Designing a minibinder against a Hymenobacter AAA family ATPase

Target, an AAA family ATPase from Hymenobacter (possibly one domain of it): MIIAFSGKIGSGKSSVSAAVADVLNLPWVSFGDYVRKQARAQELEPTREHLQDLGQKLLRADAEAFCKAVLSQTPDWENGIVVDGVRHSDVLHIIKRLINQQQLIHIHLELNEPLREARVISREGVVEECEQIRMNNHPTEEQVSGLLPSIADIVVSSTGPLDIVVEKVKTGIESLLTHNPVKDLDSERH

Starting binder: ESIAERFRRFLASLSRDQLREFREILRNDDDDEARLKARLARFFYKNKIPVSVDDLEAFVLIFQ

The predicted pose of the binder on its target:
């Protein structure tokens, strides 16, 4: 069983995905962690902009090789893995192809929109709203706000206690497993 | 209430054994941010410590 997590910056995806991996007794890997390791190997300063640019470059150069490299951080990942930090639907399509007939479950973590807006505004309090919109439009984040939540198998609010959010994710997974792969996001989402 | 006040209240809620384990997680210098978050989330969940996802994410920033 392969479980992929997506979510906006500040959604808590790494914290929730790691706790879910522990509960399911599965290994955990992260696209963001891999990109940071690659930046370190290239002696690139790990600024947000540099990491976003490097991640996009790796995806554009060879998306399949990028996905394989991230997954291969864990031996025997085909037997089950939790993958954190999915930012592009192409990654989901590649993973689904690589795992053949195994089930891929895509989970999107979402903040309550009023709370998320308040945190973003507070964090960027010296930046005008127009400049904030331009800064938030980096290509690597485009799908996280629109496409990924719309195609996810499970959308869970990350607001509140960690144990409650983890239980919501577990319940959603159990529900999908009882209704089987027919509800899977189909291959028509090219 | 500030994130620092919530963090201090969190620390006061830990047993001595839990606090020792928490400090060992923070001493691991080889972890990047994502792995630190993962270890802390597992610590909170394993020990059944009531923490919000937001507070967990913010606590990591206090130690960075």
């Amino acid at each position: 069983m392969i479980i992929a997590f997506s979510g906006k910056i500040g959604s808590g995806k790494s914290s929730v995905s790691a706790a879910v991996a522990d509960v399911l007794n599965l290994p955990w890997v992260s696209f963001g962690d891999y990109v940071r390791k690659q930046a370190r190997a290239q002696e690139l300063e790990p600024t947000r902009e540099h990491l976003q640019d490097l991640g996009q470059k790796l995806l554009r150069a060879d998306a399949e090789a990028f996905c394989k490299a991230v997954l291969s951080q864990t031996p025997d990942w085909e037997n089950g893995i939790v993958v954190d930090g999915v930012r592009h639907s192409d990654v989901l399509h590649i993973i689904k192809r690589l795992i053949n007939q195994q089930q891929l479950i895509h989970i999107h973590l979402e903040l309550n929109e009023p709370l998320r807006e308040a945190r973003v505004i507070s964090r960027e309090g010296v930046v005008e709203e127009c400049e904030q919109i331009r800064m938030n439009n980096h290509p690597t984040e485009e799908q996280v706000s629109g496409l990924l939540p719309s195609i996810a198998d499970i959308v869970v609010s990350s607001t509140g206690p960690l144990d409650i959010v983890v239980e919501k994710v577990k319940t959603g997974i159990e529900s999908l497993l009882t209704h089987n792969p027919v509800k899977d996001l189909d291959s028509e989402r090219h | 209430e500030s994130i620092a006040e919530r963090f201090r209240r969190f620390l006061a809620s830990l047993s001595r054994d839990q606090l020792r384990e928490f400090r060992e997680i923070l001493r691991n210098d080889d972890d990047d941010e994502a792995r630190l978050k993962a270890r802390l989330a597992r610590f909170f969940y394993k020990n059944k410590i009531p923490v919000s996802v937001d507070d967990l994410e913010a606590f990591v920033l206090i130690f960075q």

Every structure and binding outcome here is computed, and none is measured.

Is binding diminished when the starting binder, our first baseline, takes Y45F, V51I and V53A? Yes, it is predicted to be. Neither design can be placed reliably on the target, so contacts offer no explanation.

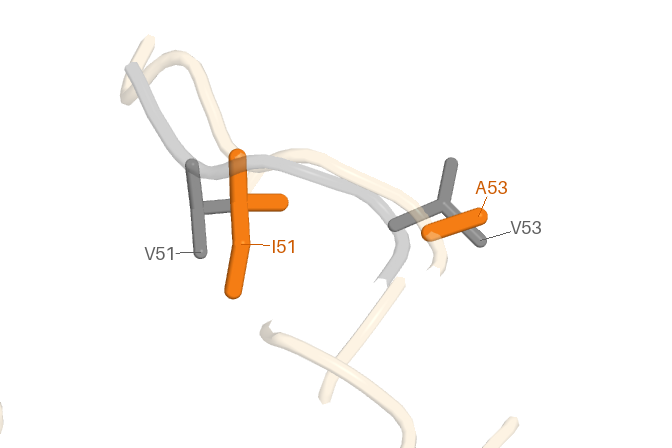
V53A and V51I, with the old binder overlaid on the new pose; old side chains are gray, new ones orange, and target residues, when near enough to draw, blue. Throughout, dashed lines are the polar contacts of just the one model drawn; the text counts only contacts that most of the models share.

Should the K37R, E57K mutant be considered a downgrade from the baseline? Yes, a predicted downgrade. These changes in helices 3 and 4 leave the binder without a dependable pose to interpret.

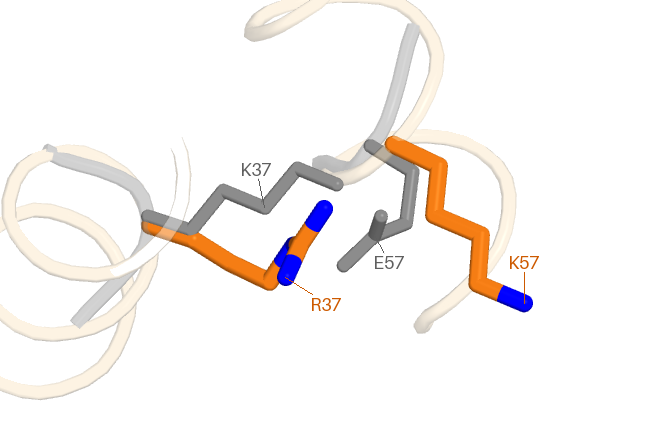
E57K and K37R, with the old binder overlaid on the new pose.

Is the R42Q, Y45I, E57Y mutant a stronger binder than the baseline? No, it is computed to be weaker. Its placement is again uncertain, and the starting design remains the baseline.

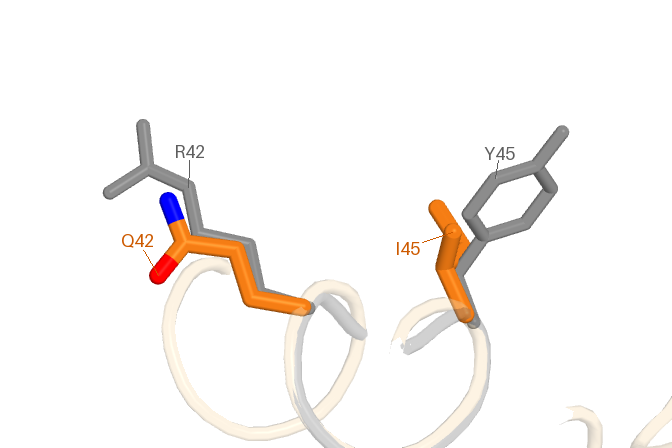
Y45I and R42Q, with the old binder overlaid on the new pose.

Do A34D and V51I compromise binding? No, they are predicted to strengthen it, and both carry forward. A definite pose now appears. In helix 3, binder D34 hydrogen-bonds to target S14 and forms a salt bridge with target R36, though it lies near the target's like-charged D84. Binder I51, in a loop, rests against target L162, and their backbones share a hydrogen bond. A polar anchor and a hydrophobic one may together settle the binder, but their contributions cannot be separated.

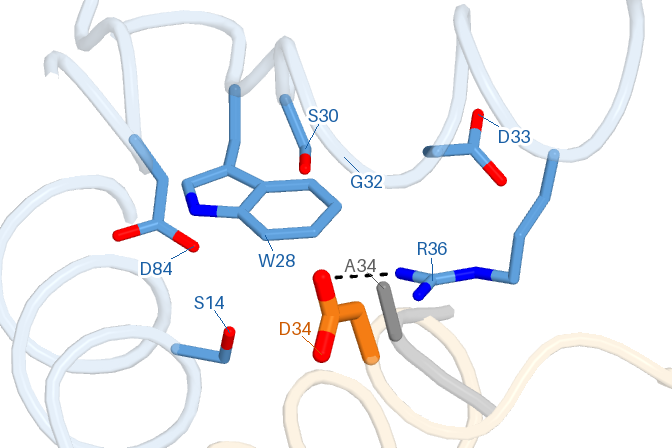
A34D among target S14, R36 and D84.

Is binding diminished in the I3V, K37A mutant? No, predicted binding is enhanced, making this the baseline. Position 3, in helix 1, has no lasting target contact either way. In helix 3, binder K37 lies against target S14, whereas alanine only grazes S14 and S15. Binder D54 gains packing against target R119, while binder D31 loses its salt bridge to target R40. A small side chain may fit better beside the serines, though K37A is not tested alone.

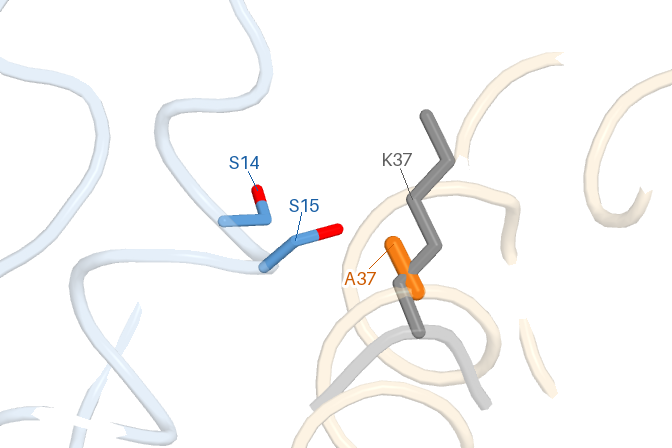
K37A beside target S14 and S15.

Would D32S, E57V and L61A together be a downgrade? No, they are a large predicted upgrade, and all join the baseline. In the loop, serine replaces an aspartate close to the target's acidic D33 and hydrogen-bonds to it, plausibly relieving repulsion. In helix 4, position 57 trades contacts with target G12 and S15 for packing against target G10, and position 61 lets go of target R123. Among other shifts, binder D34 gains a salt bridge to target K13, and binder D54 loses one to target R119. The credit belongs to the set.

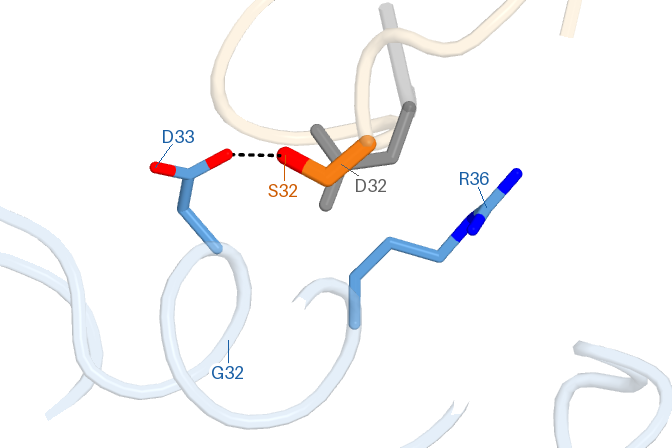
D32S beside target G32, D33 and R36.

Does the D30S, I51L mutant bind more strongly than the baseline? No, far more weakly in the prediction. Binder D30 forms salt bridges with target R36 and R40, while serine manages only a backbone hydrogen bond with R40. Leucine at 51 keeps the backbone bond to target L162 but loses the packing. Either loss could matter.

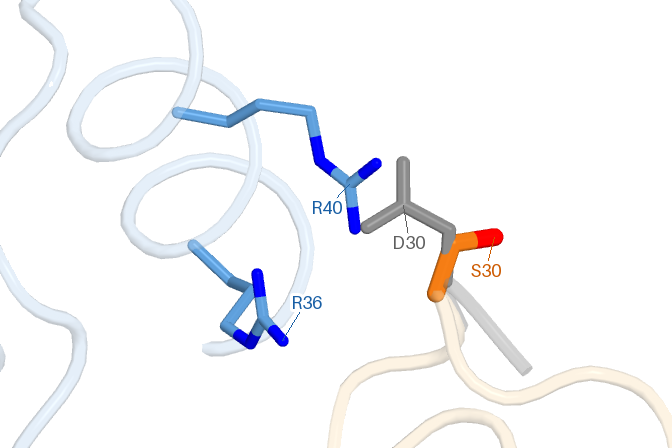
D30S beside target R36 and R40.

Do V53A and L56I compromise binding? Yes, severely, by prediction, and the mutant has no reliable pose. In the baseline's helix 4, V53 nestles among target V16, S158, L162 and V165, and binder L56 also meets L162. Shrinking one side chain and reshaping the other probably spoils the fit to this largely hydrophobic patch.

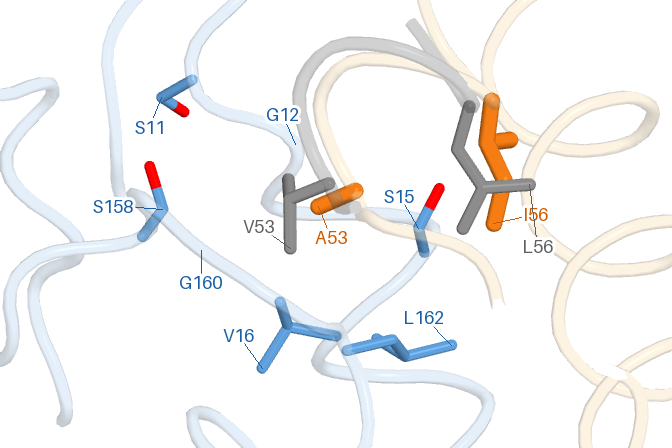
V53A and L56I near target V16, S158 and L162.

Is binding diminished with E33Y, D34L and L56H? Yes, predicted binding falls sharply, and placement becomes uncertain. The mutations remove binder E33, which pairs with target R48, and binder D34, which bonds to target K13, S14 and S30. They also put a more polar residue where leucine meets target L162. Each looks like a chemical mismatch, but none is isolated.

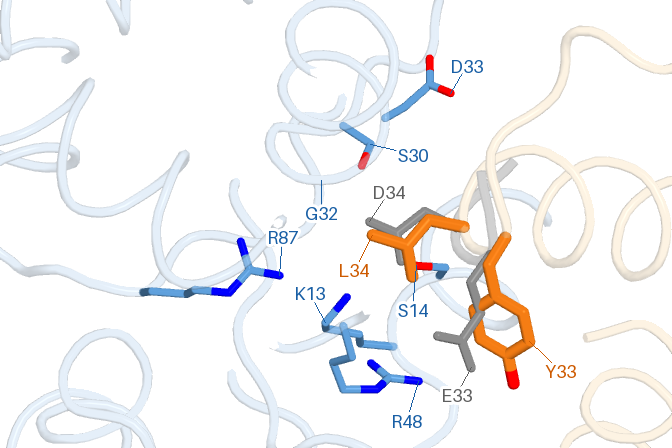
D34L and E33Y, overlaid on the earlier pose, near target K13, S14, S30 and R48.

Should we count the S32Y, A38I mutant as a downgrade? Yes, a large predicted one, with no trustworthy pose. In the baseline, binder S32 sits against target D33 and R36, and binder A38, in helix 3, against target W28. Both replacements are bulkier, so crowding is a reasonable guess.

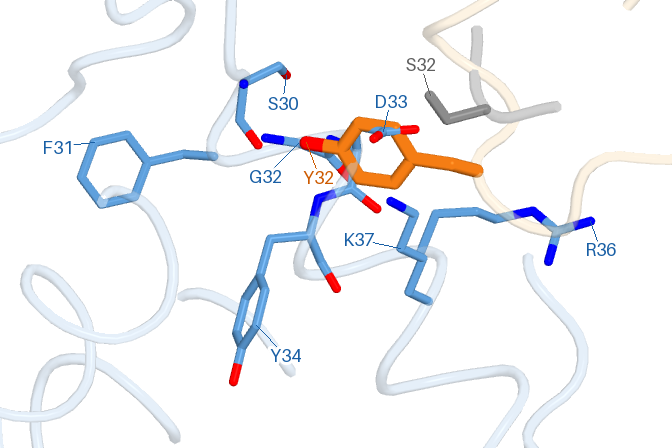
S32Y, overlaid on the earlier pose, near target D33 and R36.

Is the D30N, A41N, V57L mutant stronger than the baseline? No, it is modelled as far weaker and cannot be placed with confidence. D30N removes the charge that pairs with target R36 and R40. The other mutations enlarge side chains lying against target S15 and G10, respectively, where room may be scarce.

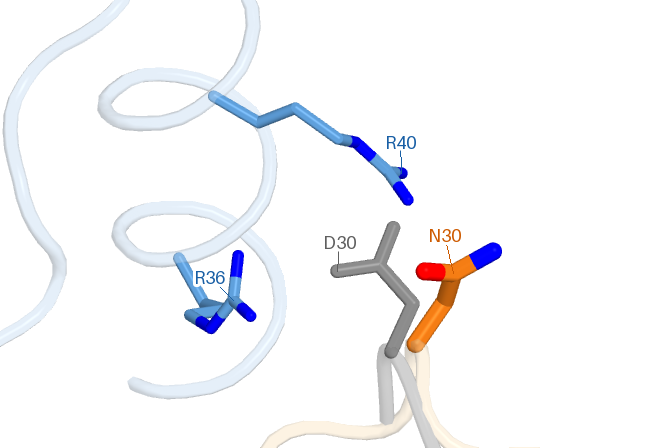
D30N, overlaid on the earlier pose, beside target R36 and R40.

Is binding compromised by A37V and R42K? Yes, it is predicted to suffer greatly, and no clear pose survives. In the baseline's helix 3, A37 touches target S14, while R42 lies against target A18 and forms a salt bridge with target D22. Valine may be too bulky, or lysine may lack arginine's reach and bonding geometry despite sharing its charge.

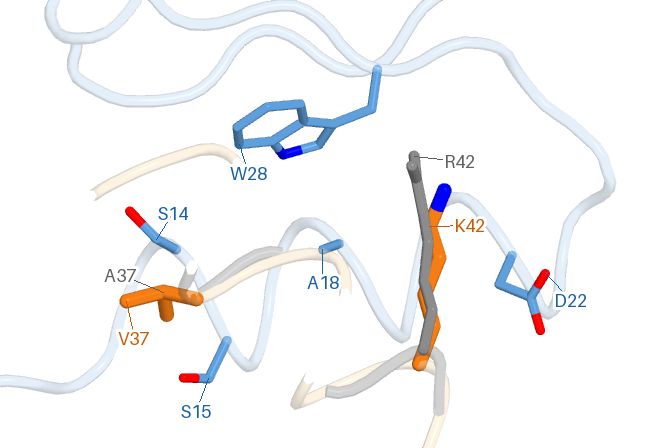
R42K and A37V near target S14, S15, A18 and D22.

Do S32D and S52T diminish binding? Yes, greatly, according to the prediction. Aspartate at 32 gains a salt bridge to target R36 but swaps the hydrogen bond with target D33 for a like-charge encounter. Threonine at loop position 52 packs against target G160, which serine only brushes. Binder D34 also loses its salt bridge to target K13, and binder A37 its packing on target S14, suggesting that the disturbance spreads.

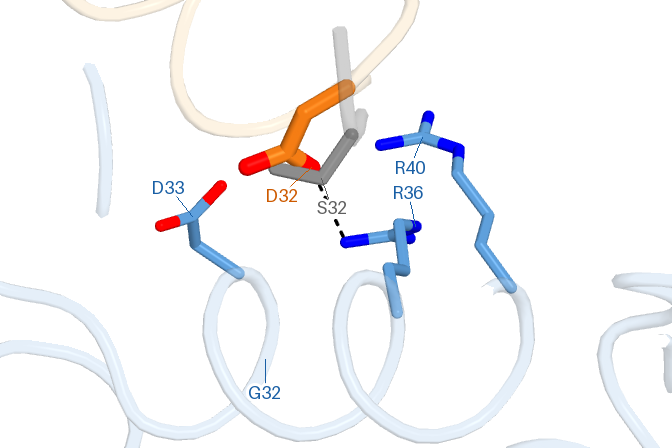
S32D beside target D33, R36 and R40.

Is A41G a downgrade from the baseline? No, it is a predicted upgrade and carries forward. Alanine in helix 3 presses on target S15, whereas glycine only skims target S15, A19 and L162. Binder A37 also loses its packing on target S14. Removing the methyl group may ease a tight fit, but the contacts do not clearly explain the gain.

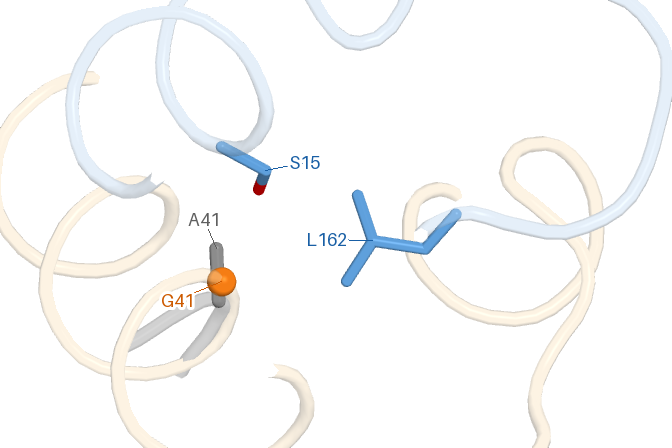
A41G beside target S15 and L162.

Does S32D alone give a stronger binder than this new baseline? No, a weaker one is predicted. Aspartate again pairs with target R36 while giving up the hydrogen bond to target D33. With the mutation isolated, it appears that the salt bridge cannot repay the lost bond and the repulsion between neighboring acids.

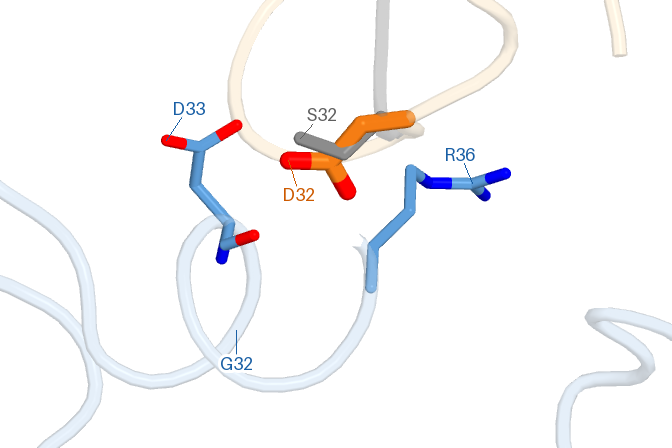
S32D beside target G32, D33 and R36.

Do D29P and D54E compromise binding? No, predicted binding is about the same, and the baseline stands. Loop position 29 makes no consistent target contact either way. In helix 4, glutamate reaches target L111 and T159 and hydrogen-bonds to the backbone of target G160, where aspartate has no steady partner. Added contacts need not improve a design.

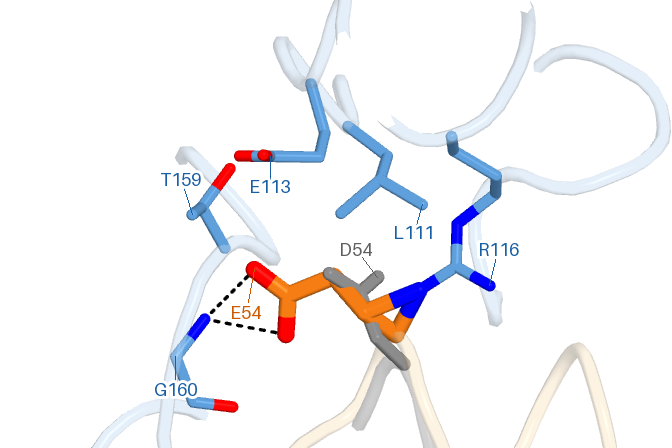
D54E near target L111, T159 and G160.

The best design overall carries I3V, D32S, A34D, K37A, A41G, V51I, E57V and L61A, and is predicted to bind far better than the start.

Its sequence: ESVAERFRRFLASLSRDQLREFREILRNDDDSEDRLAARLGRFFYKNKIPISVDDLVAFVAIFQ

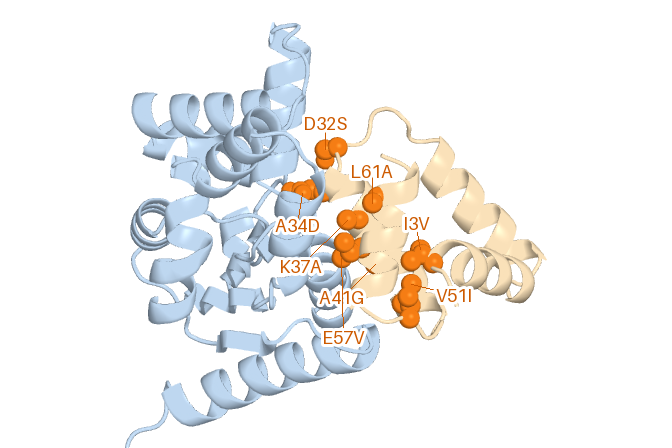
The final complex, with the target pale blue, the binder pale orange, and side chains that differ from the start as orange spheres.

The predictions favor a binder that matches both a polar region and a hydrophobic patch on this target. On the polar side, they favor aspartate at binder position 30 near target R40, a small neutral hydrogen-bond donor at 32 beside target D33, aspartate at 34 for target K13, S14 and S30, and arginine at 42 for target D22. Around target L162, they favor binder I51, V53 and L56, with backbone hydrogen bonds to target L162 and G160. Binder Y45 covers target A19, V23 and V166, and binder R35 meets target W28 and D33, though neither is tested alone.

Where the chains approach closely, the predictions favor compact binder residues: alanine at 37 and 38, glycine at 41 and valine at 57. They disfavor added bulk there, an acid or a large ring at 32, loss of the acids at 30 and 34, and trimming or reshaping the hydrophobic side chains around target L162. Only A41G and S32D are tested singly, so the other preferences are inferred from groups of mutations.